A binder for this site on the YCII-related domain-containing protein from Sphingomonadaceae faces a mixed surface, where nonpolar helical side chains lie among glutamates, aspartates and arginines. Covering nonpolar groups is generally favorable, but stripping water from nearby charges is costly unless they find new partners.

Target sequence: MSEPFARPGTTLCIVSLTYGTDLDAIDAAMSDHVDWLRACYVEGRLIASGRKQPRTGGIVIAIGTRAEVEAMVSLDPFVARGLATAEITPFTASMAALPLEDMLAS

Starting minibinder, 77 residues: SEEIKKEIEDLLKEAMRKMTDFIFGPGSRPFTDADVKRVASLAKERYRLVDAFKANGDFKKIIAELEELIKKVEALN

Predicted structure:
Amino acid sequence: MSEPFARPGTTLCIVSLTYGTDLDAIDAAMSDHVDWLRACYVEGRLIASGRKQPRTGGIVIAIGTRAEVEAMVSLDPFVARGLATAEITPFTASMAALPLEDMLAS
Amino acid sequence: SEEIKKEIEDLLKEAMRKMTDFIFGPGSRPFTDADVKRVASLAKERYRLVDAFKANGDFKKIIAELEELIKKVEALN
Repeated sequence: MSEPFARPGTTLCIVSLTYGTDLDAIDAAMSDHVDWLRACYVEGRLIASGRKQPRTGGIVIAIGTRAEVEAMVSLDPFVARGLATAEITPFTASMAALPLEDMLAS
Repeated sequence: SEEIKKEIEDLLKEAMRKMTDFIFGPGSRPFTDADVKRVASLAKERYRLVDAFKANGDFKKIIAELEELIKKVEALN
């Protein structure tokens, strides 16, 4: 069809991490945090992730139900070590960019 | 030694990968709040072992505990 978007219907979650400690402690755990992100990206479950502006935390855009993403987030060393708290907002991807169609069709 | 440290690093990566496989892998049943608690408990155990490794703890003991942790993760399926 000619629509400029896909209609996957997939459950996605916005994960908002808020740092609960100083940035030196966050930086010391950053490589472990990136290793966790790498594992999640390998599973094909992350669309994007990054640092908030200003640097008060991070955002992760994940594919999965609230429960799946909550478990995934529990593996984040920032969360597991109590350096950050996570707020997880599930939503239905009623529309998505066409390049994401295959990624979201699982 | 370098080889022992590499083995620990590989086991830590394997434990992480197997937990993510459990969360997101193909399965016939919904992932539940009870499953979240099981994963979270194993994640805390893994990070205790990461901390022991960074503190230059007993590497042979860390390997044995990581192998046991991986068996617990495999038992989730």

The binder met the target through its first two helices and the loop between them. All structures, and every verdict on a mutation's effect on binding, came from calculation rather than measurement. Each mutant of the binder was made from and compared with the incumbent, the best design up to that point.

## Mutant 1: T20M

Thr20, on the binder's first helix, touched and hydrogen-bonded to target Glu43. Methionine was predicted to strengthen binding greatly, and T20M was carried forward. Met20 gave up the hydrogen bond but reached target Ala39, Cys40, Met72 and Leu75 as well as Glu43. Its long, flexible side chain probably covered nonpolar surface that threonine could not reach.

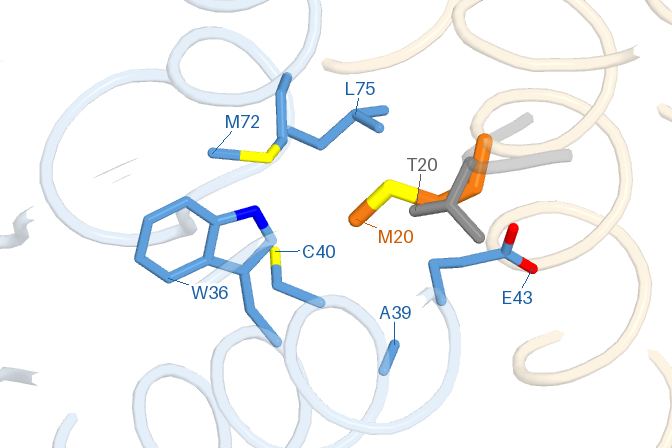
T20M near target Ala39, Cys40, Glu43 and Met72, with the old side chain gray, the new one orange and target residues blue. Dashes in these pictures mark polar contacts in a single prediction; the text follows the consensus of the predictions, so the two can differ.

## Mutant 2: F31Y and A43M

The binder's loop residue Phe31 lay against target Ala67, Glu68 and Ala71, while its second-helix Ala43 touched target Leu75. The pair ranked far worse. No reliable bound arrangement emerged, so neither the added hydroxyl nor the bulkier methionine could be singled out.

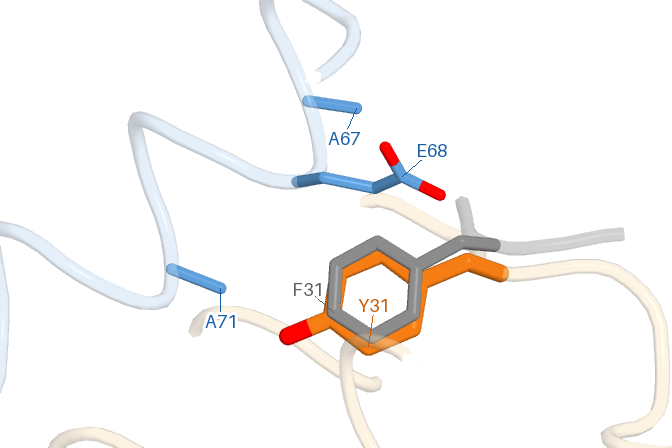
F31Y beside target Ala67, Glu68 and Ala71.

## Mutant 3: I23Y and F24Q

On the binder's first helix, Ile23 touched target Glu68, Ala71 and Met72, and Phe24 touched target Arg45, Glu68 and Met72. Predicted affinity fell sharply, and the binder could not be placed with confidence. Adding polar groups at two neighboring nonpolar positions may have spoiled the packing around target Met72.

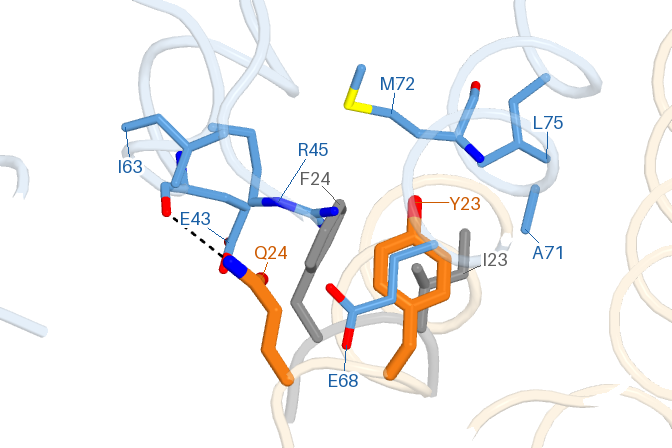
I23Y and F24Q with target Arg45, Glu68, Ala71 and Met72.

## Mutant 4: F24Y and E74D

Binder Phe24 rested on target Arg45, Glu68 and Met72, whereas Glu74, on the binder's third helix, had no lasting contact. The calculation disfavored this mutant. Tyr24 kept the ring's partners and added a hydrogen bond to the backbone of target Ile63, so the contacts did not explain the loss. Burying a hydroxyl may have been costly, or aspartate may have destabilized the helix.

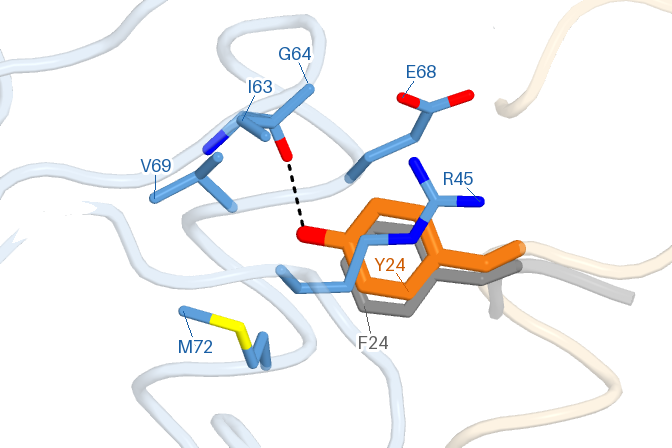
F24Y among target Arg45, Ile63, Glu68 and Met72.

## Mutant 5: Y47A

Tyr47, on the binder's second helix, hydrogen-bonded to the backbone of target Leu75 and leaned on target Pro77, Ala80 and Arg81. Trimming it to alanine was predicted to be very damaging. The modelled complex became uncertain, suggesting that this incumbent relied on the tyrosine to hold its position.

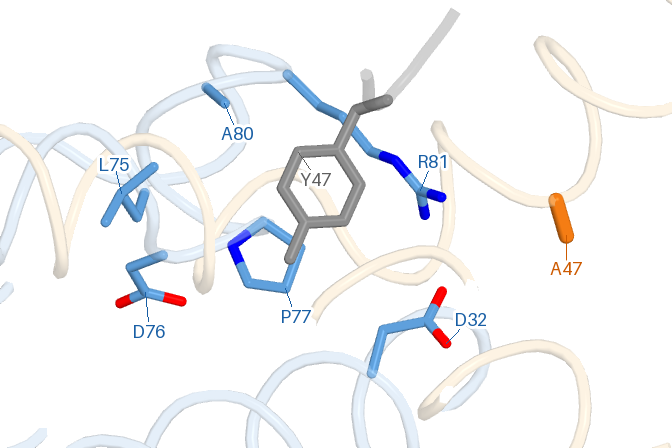
Y47A laid onto the earlier design's pose, near target Leu75, Pro77, Ala80 and Arg81.

## Mutant 6: Y47F and D51W

Binder Tyr47 offered its hydroxyl to the target's Leu75 backbone, and binder Asp51, a turn further along, formed a salt bridge with target Arg81. The mutant ranked far worse and gave no dependable complex. Neither replacement could preserve those polar interactions, a plausible cause, though tryptophan's bulk could also have interfered.

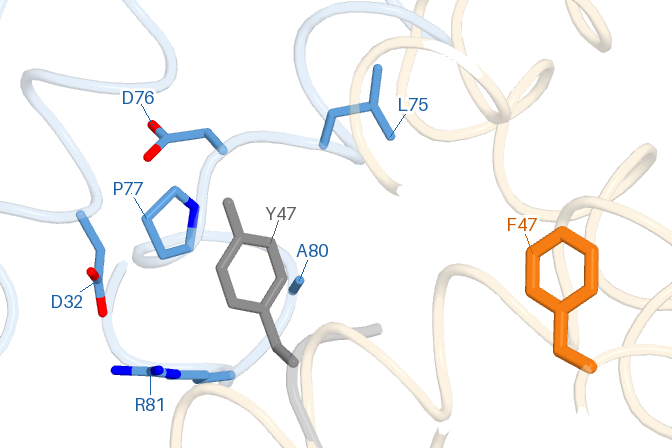
Y47F superimposed on the earlier design's pose, beside target Leu75, Pro77, Ala80 and Arg81.

## Mutant 7: F31L and Y47A

Binder Phe31 covered target Ala67, Glu68 and Ala71, while binder Tyr47 engaged target Leu75, Pro77, Ala80 and Arg81. Predicted affinity rose, and both mutations entered the incumbent. Leu31 touched target Ala67 and Glu68, and Ala47 only grazed target Ala80 and Arg81. Binder Asp51 now also packed against target Arg81, and binder Lys54 gained a hydrogen bond to the target's Ala28 backbone.

Because Y47A alone had ranked far worse, F31L made the difference in this setting. The smaller loop residue perhaps let the second helix settle differently. A mutation's effect can depend on a distant part of the interface.

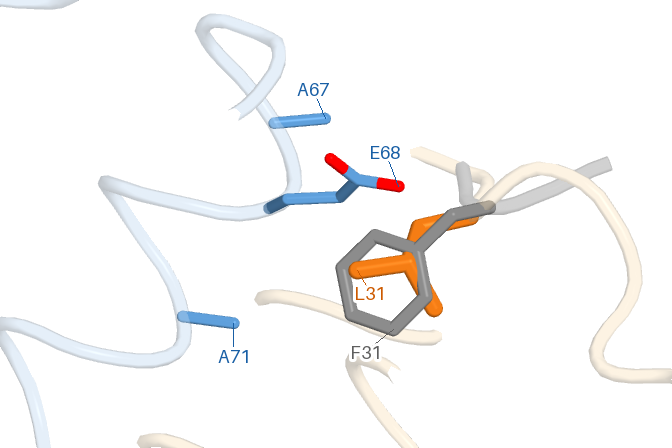
F31L next to target Ala67, Glu68 and Ala71.

## Mutant 8: M19F and P26G

Met19, on the binder's first helix, touched target Leu75, and Pro26 in the binder's loop had no stable partner. The calculation favored the pair, and both were kept. Phe19 still met target Leu75, binder Met20 lost that contact, and Gly26 made no steady contact. Altered packing or a freer loop might have helped, but their contributions were not separated.

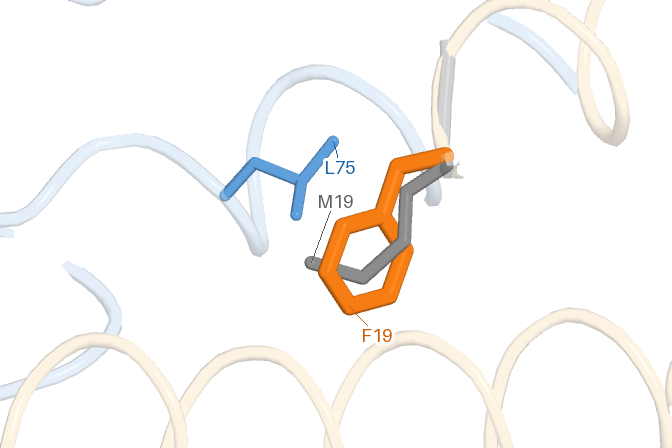
M19F against target Leu75.

## Mutant 9: M20D and A43T

Binder Met20 spanned target Ala39, Cys40, Glu43 and Met72, and binder Ala43 touched target Leu75. These mutations were predicted to weaken binding greatly. Asp20 formed a salt bridge with target Arg45, but lost the nonpolar partners and sat near the negative target Glu43. Thr43 kept target Leu75 and hydrogen-bonded to the target's Ser74 backbone. The new polar bonds probably could not repay lost packing and charge repulsion.

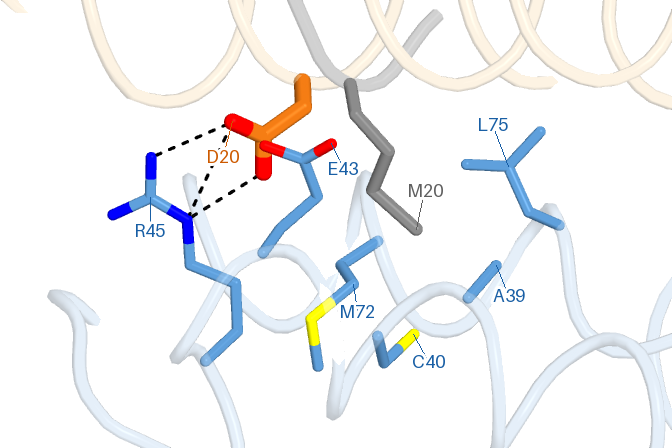
M20D with target Ala39, Cys40, Glu43, Arg45 and Met72.

## Mutant 10: I23F and V50Y

Binder Ile23 contacted target Glu68 and Ala71, while Val50, on the binder's second helix, brushed target Asp32. The result ranked far worse. Phe23 reached target Ala71, Met72 and Leu75, and Tyr50 touched target Asp32 and hydrogen-bonded to target Ser31. However, binder Met16 lost target Leu75 and binder Met20 lost target Met72, suggesting that the ring at 23 crowded its neighbors.

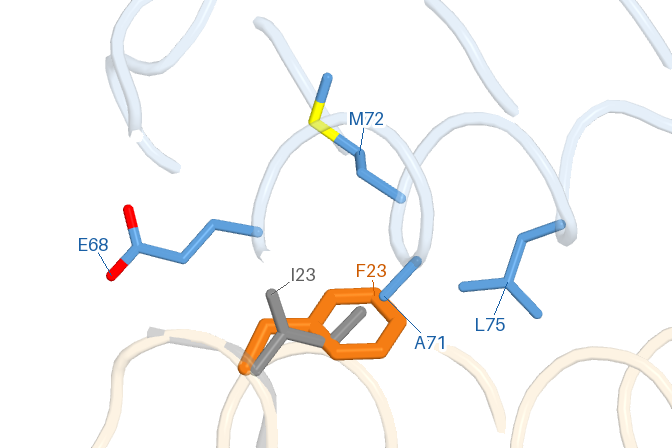
I23F among target Glu68, Ala71, Met72 and Leu75.

## Mutant 11: M20V

Binder Met20, in contact with target Ala39, Cys40, Glu43 and Met72, was changed alone. Predicted affinity fell steeply. Val20 retained only target Ala39 and Glu43. Valine is short and branched like the original threonine, so nonpolar character was apparently insufficient without methionine's reach.

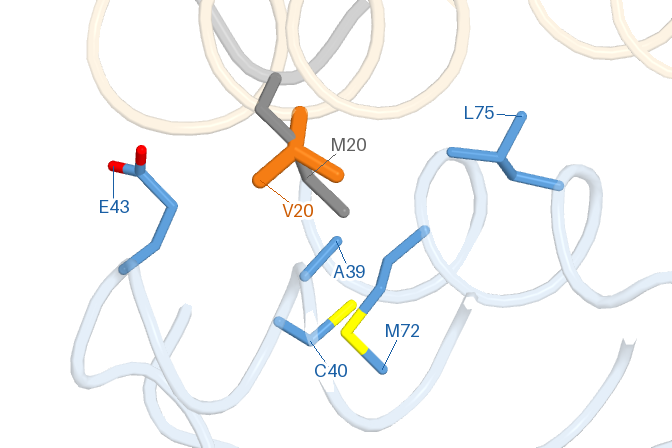
M20V near target Ala39, Cys40, Glu43 and Met72.

## Mutant 12: F19S and A43E

Binder Phe19 and Ala43 both rested on target Leu75. The calculation strongly disfavored their replacement. Ser19 and Glu43 of the binder still touched that leucine, but binder Asp51 lost its salt bridge to target Arg81. Surrounding a leucine with polar and charged groups was probably a poor match.

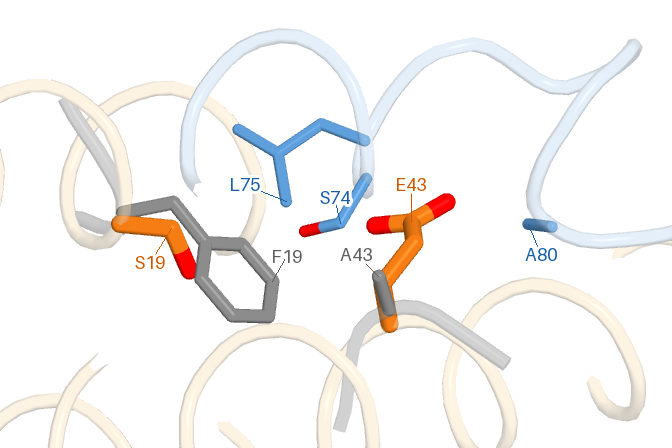
A43E and F19S with target Ser74, Leu75 and Ala80.

## Mutant 13: F24K and V36W

Binder Phe24 lay on target Arg45, Glu68 and Met72, and Val36, on the binder's second helix, touched target Ala67 and Glu70. Together the mutations were predicted to be highly damaging. Lys24 traded the ring's packing for a salt bridge with target Glu43, while binder Trp36 added target Ala71. Losing the ring was a likely cost, although tryptophan may also have fitted poorly.

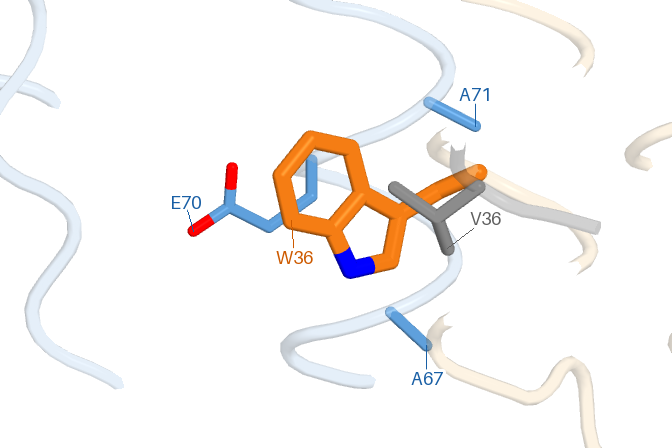
V36W beside target Ala67, Glu70 and Ala71.

## Mutant 14: K54H

Lys54, on the binder's second helix, formed a salt bridge with target Asp32, hydrogen-bonded to the target's Ala28 backbone and lay near the positive target Arg81. Histidine was predicted to be tolerated, ranking about level, and the incumbent stayed. His54 touched and hydrogen-bonded to target Asp32. Relief from repulsion may have balanced the lost interactions.

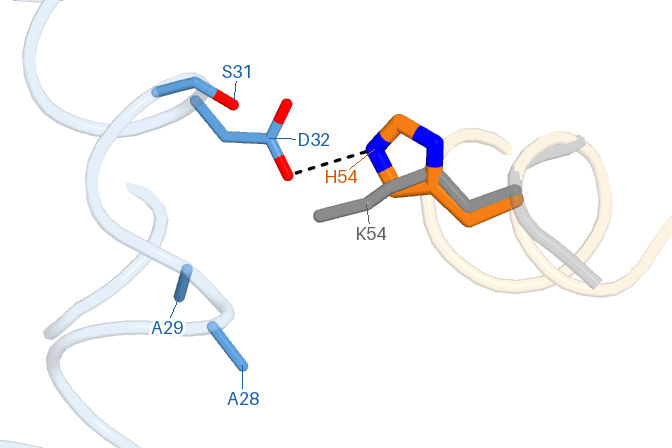
K54H near target Ala28, Ser31 and Asp32.

## Mutant 15: F24E and D51L

Binder Phe24 contacted target Arg45, Glu68 and Met72, and binder Asp51 paired with target Arg81. This mutant ranked worse. Glu24 kept only target Arg45 and approached the like charge of target Glu43, while Leu51 touched target Arg81 without a salt bridge. Either change could have been responsible.

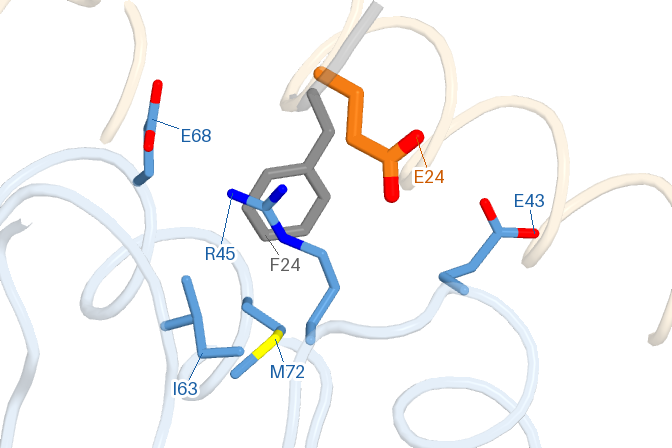
F24E with target Glu43, Arg45, Glu68 and Met72.

## Mutant 16: F24Q and V39L

Binder Phe24 sat against target Arg45, Glu68 and Met72, and Val39, on the binder's second helix, against target Ala71. Binding was predicted to weaken greatly. Gln24 hydrogen-bonded to target Glu43 but lost the ring's contacts, and Leu39 only skimmed target Ala71 and Ser74. Again, a polar bond seemed a poor substitute for packing.

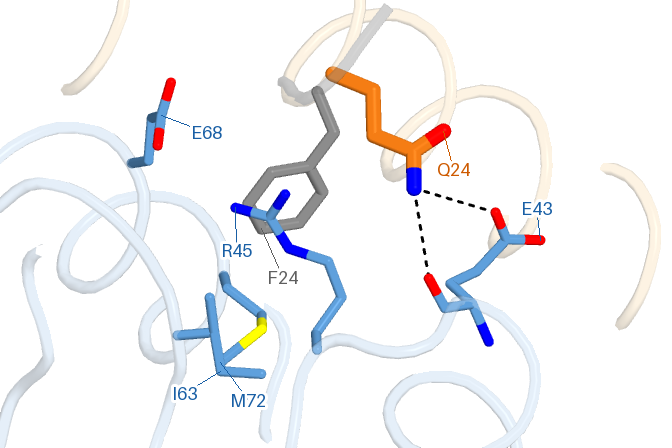
F24Q among target Glu43, Arg45, Glu68 and Met72.

## Mutant 17: F19V and V50L

Binder Phe19 touched target Leu75, and binder Val50 scarcely reached target Asp32. Predicted affinity was essentially unchanged, so the incumbent remained. Val19 kept target Leu75, binder Met20 regained it, and Leu50 settled against target Asp32. Position 19 apparently did not need a ring, at least alongside V50L.

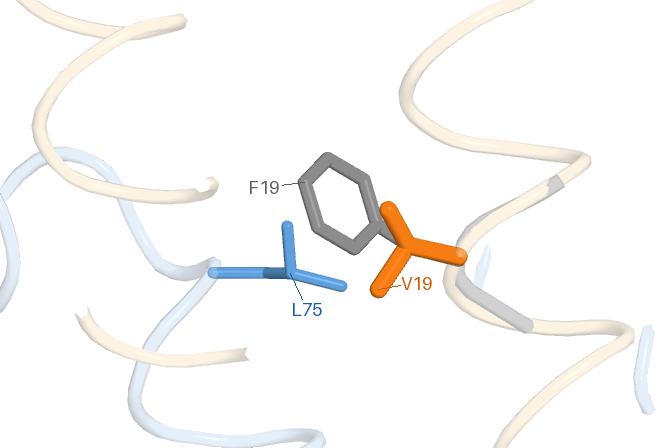
F19V beside target Leu75.

## Mutant 18: M16K and V36T

Met16, on the binder's first helix, touched target Trp36, Ala39 and Leu75, while binder Val36 touched target Ala67 and Glu70. The pair was strongly disfavored by the calculation. Lys16 retained only target Ala39, and Thr36 only target Ala67. Added polarity probably eroded packing on both helices.

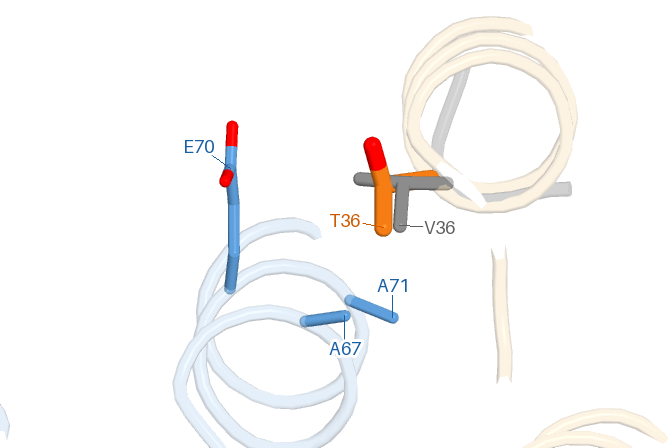
V36T near target Ala67, Glu70 and Ala71.

## What the predictions favored

The best design was mutant 8, carrying M19F, T20M, P26G, F31L and Y47A. It ranked far better than the start, with a confidently predicted interface.

Final sequence: SEEIKKEIEDLLKEAMRKFMDFIFGGGSRPLTDADVKRVASLAKERARLVDAFKANGDFKKIIAELEELIKKVEALN

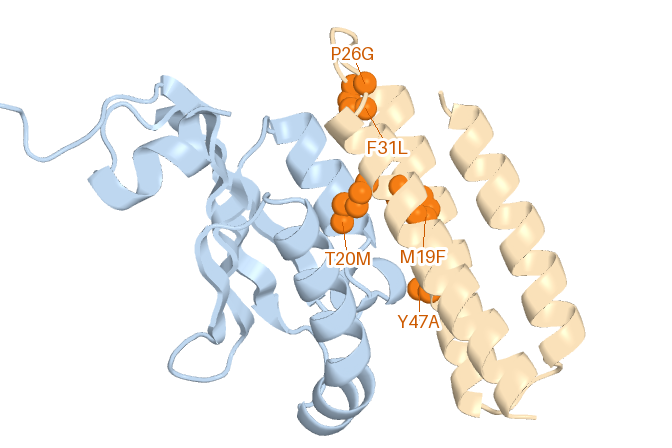
The whole final complex, with the target pale blue, the binder pale orange and side chains that differ from the start as orange spheres.

The predictions favored a nonpolar binder face over target Ala39, Cys40, Ala71, Met72 and Leu75. The clearest preference was for long, flexible methionine at binder position 20. Evidence from paired mutations also supported phenylalanine at 24, methionine at 16, a nonpolar residue at 19, and modest nonpolar side chains at 23, 36, 39 and 43. Alanine at 47 was favored only together with leucine at 31.

At the polar edge, the best design paired binder Asp51 with target Arg81, and either lysine or histidine at binder position 54 suited target Asp32. The calculations argued against shortening position 20, putting charged or polar groups on the nonpolar face, or crowding it with larger rings, even when the mutant gained a hydrogen bond or salt bridge.